# Substitutions in an antibody Fv designed against an ArnR1-like domain

The target was an ArnR1-like winged helix-turn-helix domain-containing protein from the Asgard group.

Target sequence: MLEKEKVIIDVLDIFVSARRGLAFSDIMFQLNDIYQSRGAMMEKSLLEDIMNDLTMQGHLNKFKVGTVDTWKITEEGEDYFYSM

Starting Fv, with heavy chain (HC) and light chain (LC) each numbered sequentially: VH: DVQLQESGPSLVKPSQTLSLTCSVTGDSVSEGQWSWIRKFPGNRLEYMGYVQSDDDTGYNPSLKSRISITRDTSKNQYYLDLNSVTTEDTATYYCANRALRYWGQGTLVTVSA VL: DIVLTQSPATLSVTPGNSVSLSCRASQSVLLLLHWYQQKSHESPRLLIKYAKKLESGIPSRFSGSGSGTDFTLSINSVETEDFGMYFCQQSNSQPFTFGGGTKLEIK

In silico complex, binder last:
């Protein structure tokens, strides 16, 4: 069972570790790798909700690279991650 | 050291457009998210909206048909335009970064005939 | 919109005493609740980020607690410079919203 708050932590961890722009597929790939090894399934709709929430909160900055939606951690997103 | 400073008129007539400038030093307007907030008489604060990378914006739904937030990265400034003002728009206007950690000094704008 | 209800509206205190200010959210904002001080003729000043993280340069007599819907700002041994308005602000959902404020005044 994937708890939303724990998934938020893992998403932020991925972005903080990468320190560059990532596409939705990059995040989905990394989370699938983590959760399938634990016997869980990462739901696309849950990740979409989390990415949207973190963007609207100002924790991720969304932009385009060519035609591809891309996200990057903000200073506020780092602060949030380390406050959790 | 990040500093923000509002500038613009202190008096605007009803039905006109309120236009304000925020000048930023110590950080680049081209990165991050930059906000406008206003404080009404009686100490009520309202988050108005932001502008970010690729000139994406998010506006308070209460203002969405009247508000425009834009930026000029060459001048390191961003702007508020609020259309069709009424006396209800009288407030102190603040610019701030998205985290609301760094605030300008505020500028009182009175809307009066 | 997420409504933040601050209480009390006014809090009278003798310097040296301790106080607690309440902020209640209409729905969960997780840890995304922040506290500001605003003195007369000044801009808001960030005190506490993410419910309990004290901002750099803010005296340790300020502290925050809570999560979800119920949050508290505590001031241990109030000093004369602490009088003014206090606002909570949520960043969980757009639009960001502020509480109505608590006025801290000398008794």
């Amino acid at each position: 069972m994937l708890e939303k708050e724990k998934v938020i932590i893992d998403v932020l961890d991925i972005f903080v570790s990468a320190r560059r722009g990532l596409a939705f597929s990059d995040i989905m790939f990394q989370l699938n790798d983590i959760y399938q090894s634990r016997g869980a399934m990462m739901e696309k709709s849950l990740l979409e909700d989390i990415m949207n929430d973190l963007t609207m909160q100002g924790h991720l900055n969304k932009f385009k690279v060519g035609t591809v939606d891309t996200w990057k951690i903000t200073e506020e997103g780092e602060d949030y991650f380390y406050s959790m | 050291d990040v500093q923000l400073q509002e500038s613009g008129p202190s008096l605007v007539k009803p039905s006109q457009t309120l236009s304000l400038t925020c000048s930023v030093t110590g950080d680049s307007v081209s990165e991050g998210q930059w906000s406008w907030i206003r404080k009404f008489p009686g100490n009520r604060l309202e988050y108005m909206g932001y502008v970010q990378s690729d000139d994406d914006t998010g506006y308070n739904p209460s203002l969405k048909s009247r508000i425009s937030i834009t930026r000029d990265t060459s001048k390191n400034q961003y702007y508020l335009d609020l259309n069709s003002v009424t006396t209800e728009d009288t407030a102190t206007y603040y610019c701030a970064n998205r985290a609301l950690r760094y605030w300008g000094q505020g500028t009182l704008v009175t809307v009066s005939a | 919109d997420i409504v933040l209800t601050q209480s009390p509206a006014t809090l009278s205190v003798t310097p040296g005493n301790s106080v607690s200010l309440s902020c209640r959210a209409s729905q969960s904002v997780l840890l995304l609740l922040h506290w500001y001080q605003q003195k007369s003729h000044e801009s808001p000043r960030l005190l506490i980020k993410y419910a309990k993280k004290l901002e750099s340069g803010i005296p340790s007599r300020f502290s925050g607690s809570g999560s979800g819907t119920d949050f508290t700002l505590s001031i241990n041994s109030v000093e004369t410079e602490d009088f003014g308005m206090y606002f909570c602000q949520q960043s969980n959902s757009q639009p960001f919203t502020f509480g109505g404020g608590t006025k801290l005044e000398i008794k």

All structures and outcomes below were computed, not measured, and real binding may differ.

## HC Arg98→Gln + LC Ser91→Ile

Incorporating these substitutions was predicted to boost affinity, and the mutant became the parent, the design on which further substitutions were made. In HC CDR3, Arg98 had hydrogen-bonded to the backbone of target Met56. The shorter, neutral Gln bonded instead to the backbone of target Gly58, a loop residue with no side chain to obstruct it. LC Ile91, like Ser, only grazed the target. The salt bridge to target Asp79 passed from LC Lys53 to Lys49.

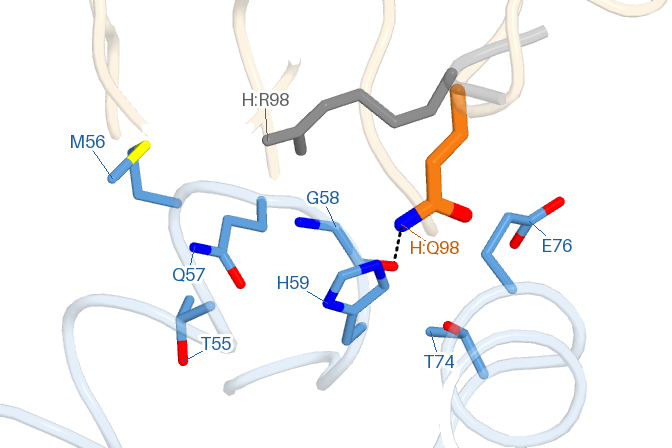
HC Arg98→Gln near target Met56 and Gly58, with the old side chain gray, the new one orange and target residues blue. Each close-up shows one of several predicted models, with close polar atoms joined by dashes; the text follows the consensus of the predictions, so the two can differ.

## LC Tyr50→Lys + LC Phe96→Trp

When this pair was examined, modelled binding was greatly diminished. In LC CDR2, Tyr50 had lain against target His59, Asp79, Tyr80 and Ser83, hydrogen-bonding to His59 and the Glu76 backbone. Lys kept those bonds and added a salt bridge to Glu76, but lost the packing, and the Fv shifted. LC Trp96 still contacted target Met56, suggesting that the missing ring at position 50 was the larger problem.

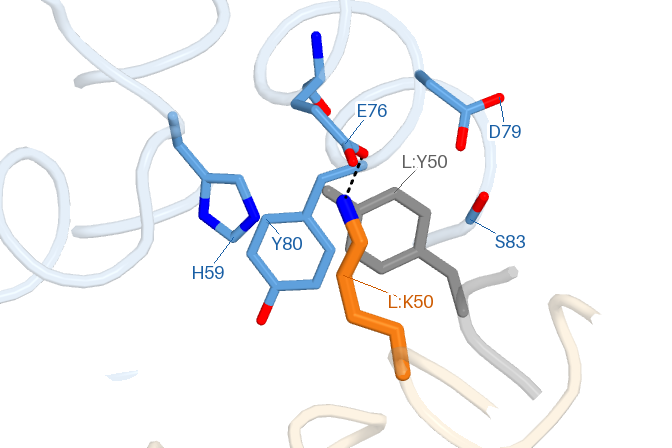
LC Tyr50→Lys with target His59, Glu76, Asp79, Tyr80 and Ser83.

## HC Tyr50→His + LC Tyr50→Pro

The predicted effect on binding was highly detrimental. The mutant could not be placed reliably on the target, so its contacts were unknown. HC Tyr50 had only brushed target Met56, making the loss of the extensively engaged LC ring the likelier cause.

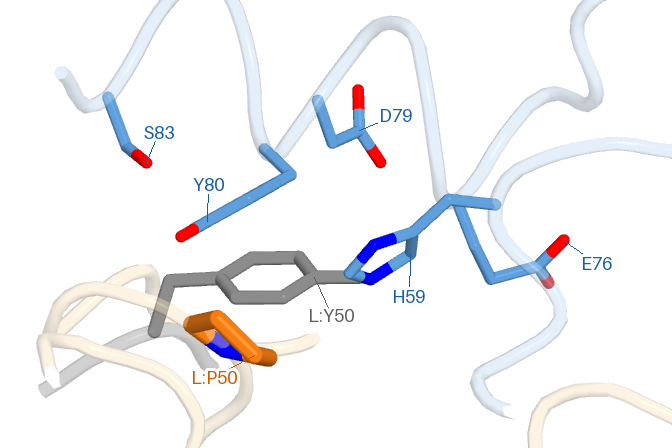
LC Tyr50→Pro beside target His59, Asp79 and Tyr80.

## HC Gly32→Val + LC Tyr50→Phe

Incorporating these substitutions was expected to leave affinity essentially unaltered, and the parent was retained. LC Phe50 lost the hydrogen bonds of Tyr but kept its packing on target His59, Asp79, Tyr80 and Ser83. The ring therefore seemed more important than the hydroxyl, although new contacts of HC Val32 with target Asn61 and Thr74 could have offset a loss.

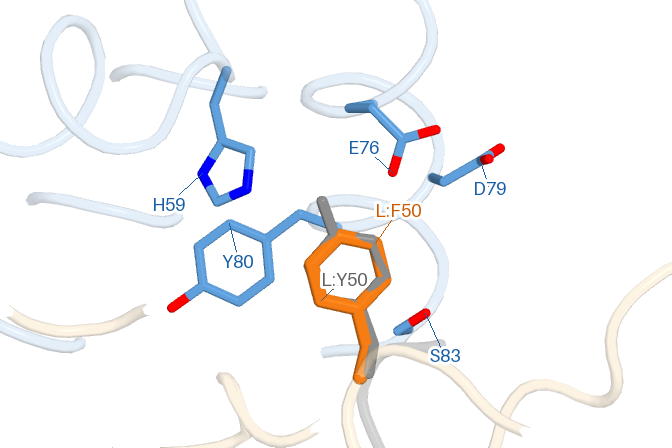
LC Tyr50→Phe against target His59, Asp79, Tyr80 and Ser83.

## HC Ser53→Asn + LC Leu31→Val + LC Gln94→Phe

Modelled binding was largely unaffected by this combination, which was not carried forward. HC position 53, in CDR2, exchanged a hydrogen bond to target Asn61 for one to the Lys62 backbone. LC position 31, in CDR1, moved from target Met84 to Tyr80, and LC Phe94 rested on target Met56 as Gln had. Each thus traded like for like.

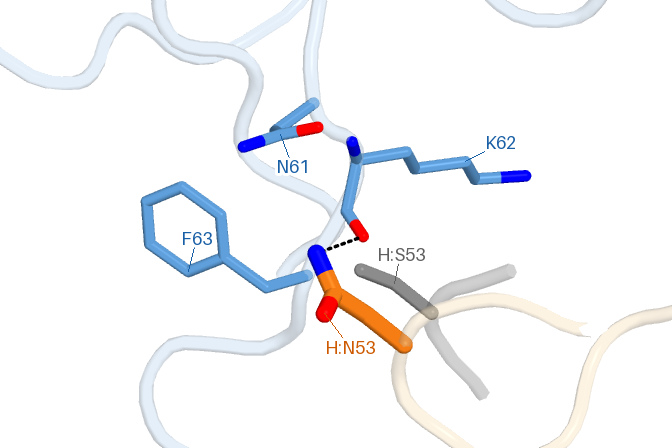
HC Ser53→Asn beside target Asn61 and Lys62.

## HC Ser53→Asp + LC Leu30→Phe + LC Lys53→Tyr

The computed effect on binding was strongly unfavorable. HC Asp53 lost the hydrogen bond to target Asn61 and lay against Phe63, a poor partner for a carboxylate. LC Phe30 gave up the contact of Leu with target Glu5, and LC Tyr53 scarcely reached target Asp79, against which Lys had rested. Any of these could have contributed.

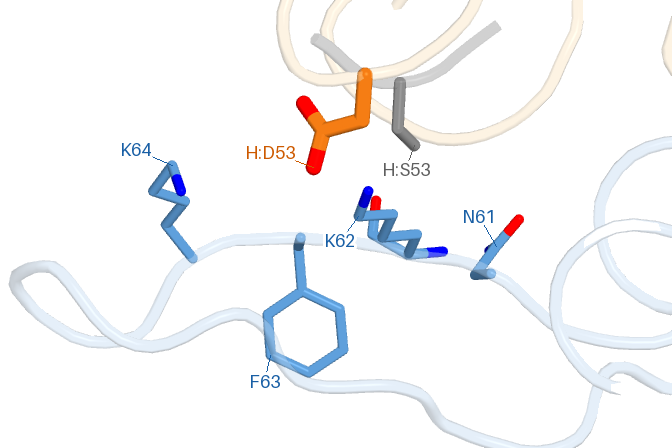
HC Ser53→Asp near target Asn61 and Phe63.

## HC Gln33→Leu + LC Tyr50→Arg + LC Asn92→Gly

Incorporating all three was predicted to reduce affinity sharply. HC Leu33 touched target Met56 but could not hydrogen-bond to its backbone as Gln had, and LC Gly92 lost a backbone hydrogen bond to target Gln57. LC Arg50 formed a salt bridge with target Glu76 but, of the ring's packing partners, kept only Tyr80. The Fv shifted, and charge pairing again appeared a poor replacement for broad packing.

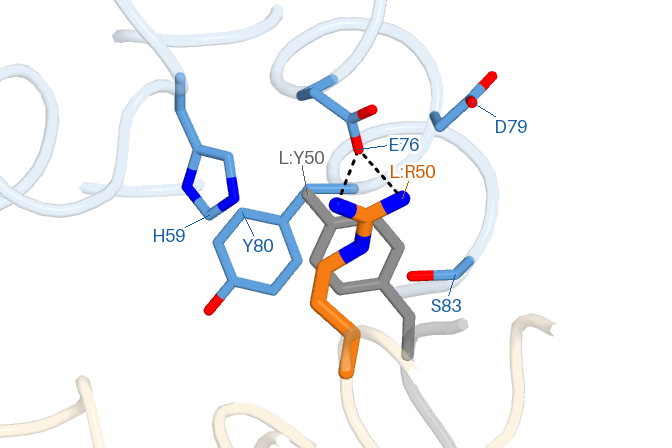
LC Tyr50→Arg with target Glu76 and Tyr80.

## HC Asp54→Ser + LC Ile91→Glu

Predicted binding was much diminished by this pair. Both positions made only marginal contacts before and after, which did not explain so large an effect. Possibly LC Glu91 placed a charge in a sheltered site near target Gln57, or HC Ser54 removed an attraction to target Lys62 and Lys64.

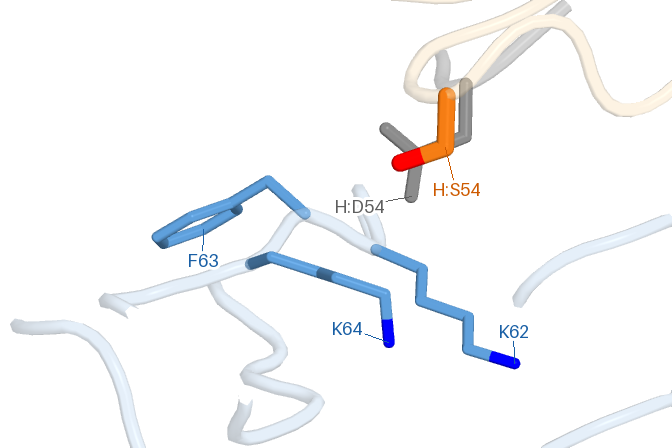
HC Asp54→Ser near target Lys62, Phe63 and Lys64.

## HC Gln98→Asn + LC Tyr50→Asn

The modelled effect on binding was severely detrimental. HC Asn98, one methylene shorter than Gln, no longer hydrogen-bonded to the backbone of target Gly58. LC Asn50 retained only the contact with target Tyr80. Both side chains were probably too small to reach their former partners.

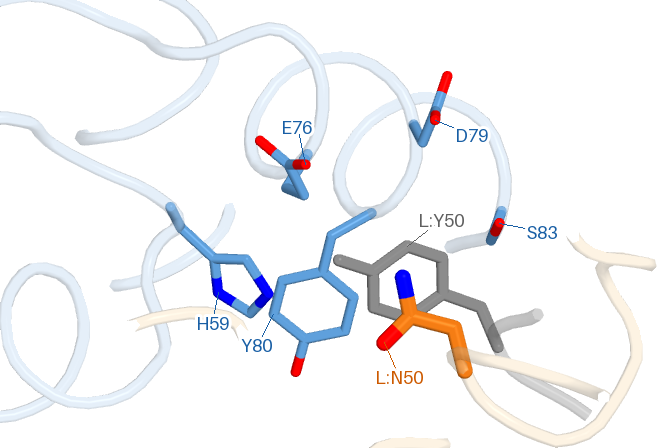
LC Tyr50→Asn with target His59, Asp79 and Tyr80.

## HC Asp54→Glu + HC Ala99→Ser + LC Lys53→Met

Incorporating these substitutions was expected to raise affinity, and the mutant became the parent. LC Met53 kept the contact of Lys with target Asp79 and added Ser83, suggesting that a flexible, uncharged chain suited this helix face. HC Ser99 lay against target Glu76, as Ala had, and HC Glu54 remained peripheral. New hydrogen bonds joined HC Gln98 to target Glu76 and HC Gln33 to the backbone of target Thr55. Individual contributions were not separated.

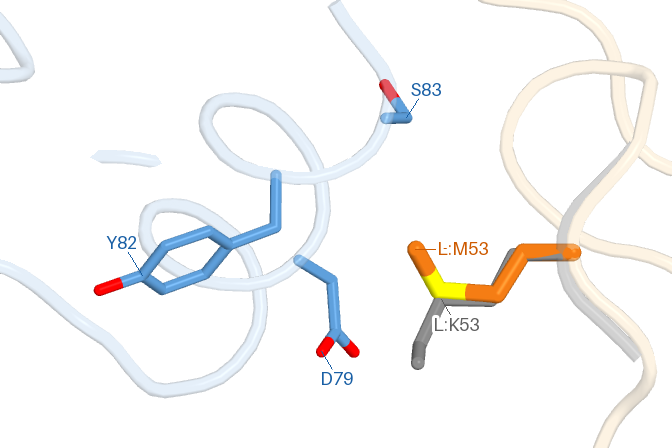
LC Lys53→Met beside target Asp79 and Ser83.

## HC Tyr50→Asn + LC Tyr50→Arg + LC Phe96→Val

Computed binding was greatly weakened by this combination. LC Arg50 again paired with target Glu76 while losing most of the ring's packing. The smaller HC Asn50 and LC Val96 both lost touch with target Met56. The Fv shifted, and the hydrogen bonds of HC Gln33 to target Met56 and of HC Gln98 to target Gly58 and Glu76 disappeared.

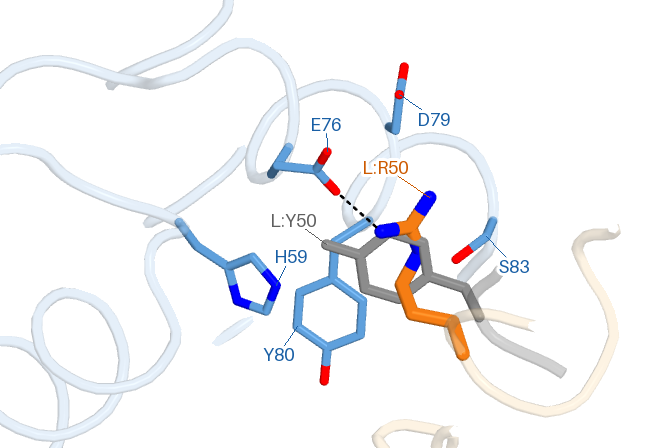
LC Tyr50→Arg near target Glu76, Asp79 and Tyr80.

## LC Tyr50→Thr + LC Ile91→Leu + LC Gln94→Ala

The predicted effect on binding was highly unfavorable. LC Thr50 made only glancing contact with target Tyr80 and Ser83. In LC CDR3, Leu91 remained marginal and Ala94 still met target Met56, so removal of the ring was the most plausible cause.

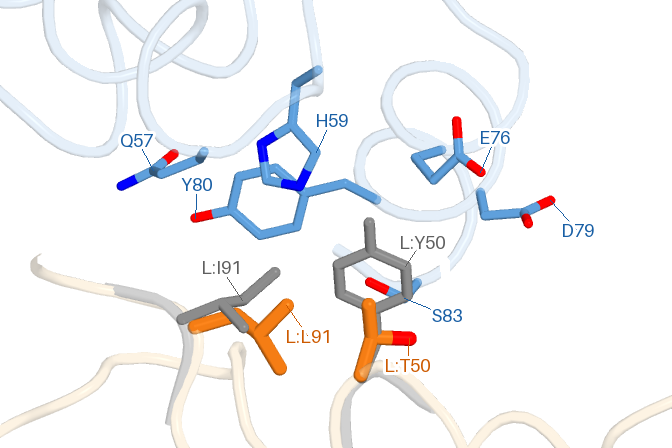
LC Tyr50→Thr + LC Ile91→Leu near target Gln57, His59, Tyr80 and Ser83.

## LC Leu31→Met + LC Ser93→Thr

Incorporating this pair was predicted to reduce affinity. LC Leu31 had rested on Met84 at the target's C terminus, whereas Met found no stable partner. LC Thr93, like Ser, only skimmed target Met56. A branched side chain may have been better held at position 31 than a flexible one.

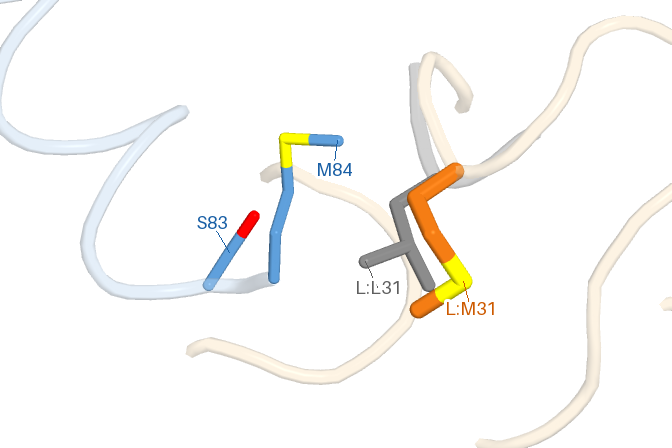
LC Leu31→Met near target Ser83 and Met84.

## HC Gly58→Leu + HC Leu100→Phe + LC Leu31→Val

Modelled binding was enhanced by these substitutions, and all three entered the parent. HC Leu58, in CDR2, added a hydrophobic contact with target Met56, and HC Tyr50 gained a hydrogen bond to that residue's backbone. LC Val31 again moved from target Met84 to Tyr80. HC position 100 made no stable target contact before or after. Since Val31 had also appeared in a neutral mutant, fuller enclosure of Met56 was a plausible source of the gain.

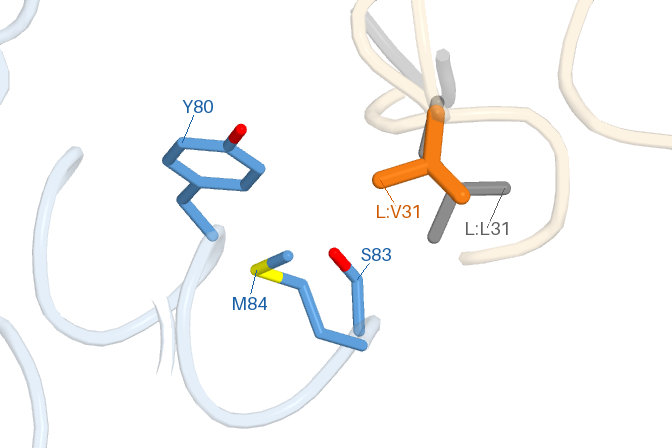
LC Leu31→Val with target Tyr80, Ser83 and Met84.

## LC Tyr50→Ser + LC Ile91→Ser + LC Gln94→Leu

The computed effect on binding was strongly detrimental, and no dependable binding orientation emerged. LC positions 91 and 94 had been marginal in the parent, so suspicion fell on Ser50, too small to cover the patch around target His59 and Tyr80.

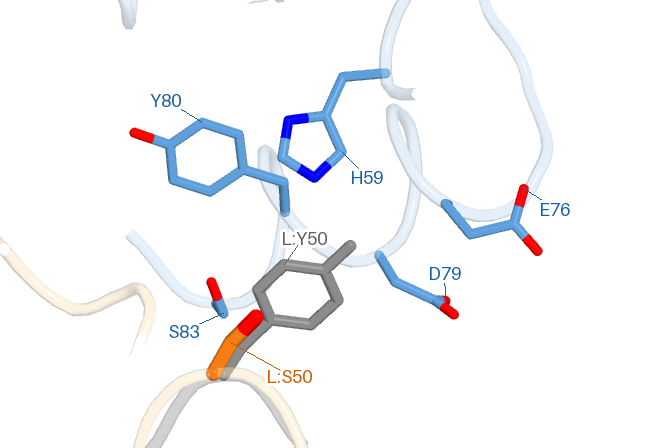
LC Tyr50→Ser, laid onto the parent's pose, with target His59, Asp79 and Tyr80.

## LC Ile91→Thr + LC Phe96→Leu

Incorporating these substitutions was expected to lower affinity greatly. LC Leu96 lost the contact of Phe with target Met56, and HC Tyr50 lost its bond to that residue's backbone. LC Thr91 remained marginal near target Gln57. Aromatic rings pack well on methionine, and Leu, like Val earlier, seemed too short, although Thr91 may have contributed.

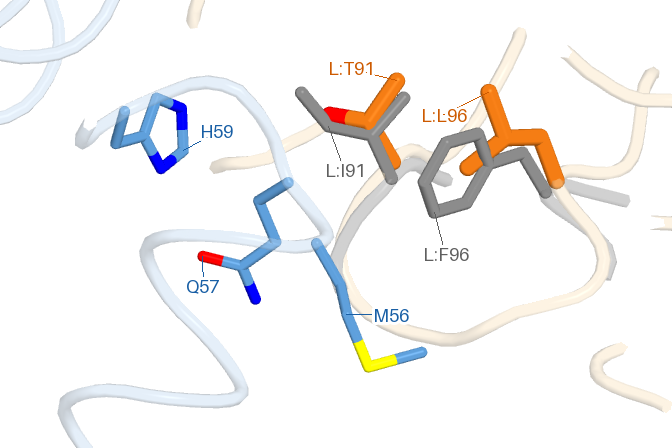
LC Ile91→Thr + LC Phe96→Leu near target Met56, Gln57 and His59.

## LC Leu32→Ala + LC Gln94→Phe

Predicted binding was enhanced by this pair, which was carried forward. LC Phe94 lay against target Met56, which Gln had only grazed in this parent, while HC Leu58 lost that contact. LC Ala32 largely withdrew from target Tyr80, and LC Val31 extended its contacts to target Ser83 and Met84. Phe94 had earlier appeared in a neutral mutant, so any benefit may have depended on its neighbors.

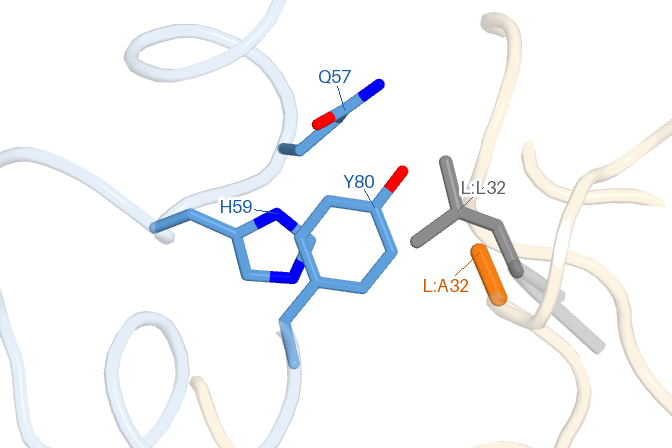
LC Leu32→Ala beside target Gln57, His59 and Tyr80.

## Final design and target preferences

This last mutant was the best overall, with a confidently modelled interface and far stronger predicted binding than the starting Fv.

Final sequence: VH: DVQLQESGPSLVKPSQTLSLTCSVTGDSVSEGQWSWIRKFPGNRLEYMGYVQSEDDTLYNPSLKSRISITRDTSKNQYYLDLNSVTTEDTATYYCANQSFRYWGQGTLVTVSA VL: DIVLTQSPATLSVTPGNSVSLSCRASQSVLVALHWYQQKSHESPRLLIKYAKMLESGIPSRFSGSGSGTDFTLSINSVETEDFGMYFCQQINSFPFTFGGGTKLEIK

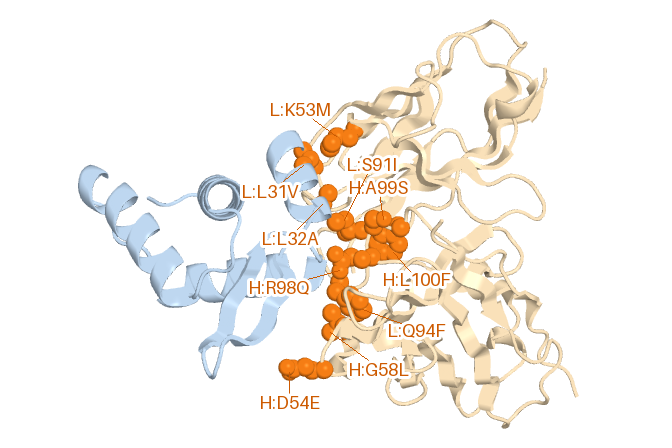
The final complex, with the target pale blue, the Fv pale orange and side chains differing from the start as orange spheres.

The predictions favored an aromatic ring, Tyr or Phe, at LC position 50, covering target His59, Asp79, Tyr80 and Ser83. Every mutant lacking it fared far worse, although each carried other substitutions. Around it, they favored LC Val31 and Met53 against the target's C-terminal helix, Ala at LC position 32, and LC Lys49 paired with target Asp79.

Target Met56 was best served by Phe at LC positions 94 and 96. The backbone of target Thr55, Met56 and Gly58 called for hydrogen-bonding side chains with enough reach, supplied by HC Gln33, Tyr50 and Gln98, while the LC Asn92 backbone engaged target Gln57.

The predictions argued against charged or small residues at LC position 50, even near the target's acidic side chains. With less certainty, they also disfavored shortening LC Phe96 or HC Gln98, and introducing Glu at LC position 91, Asp at HC position 53 or Met at LC position 31.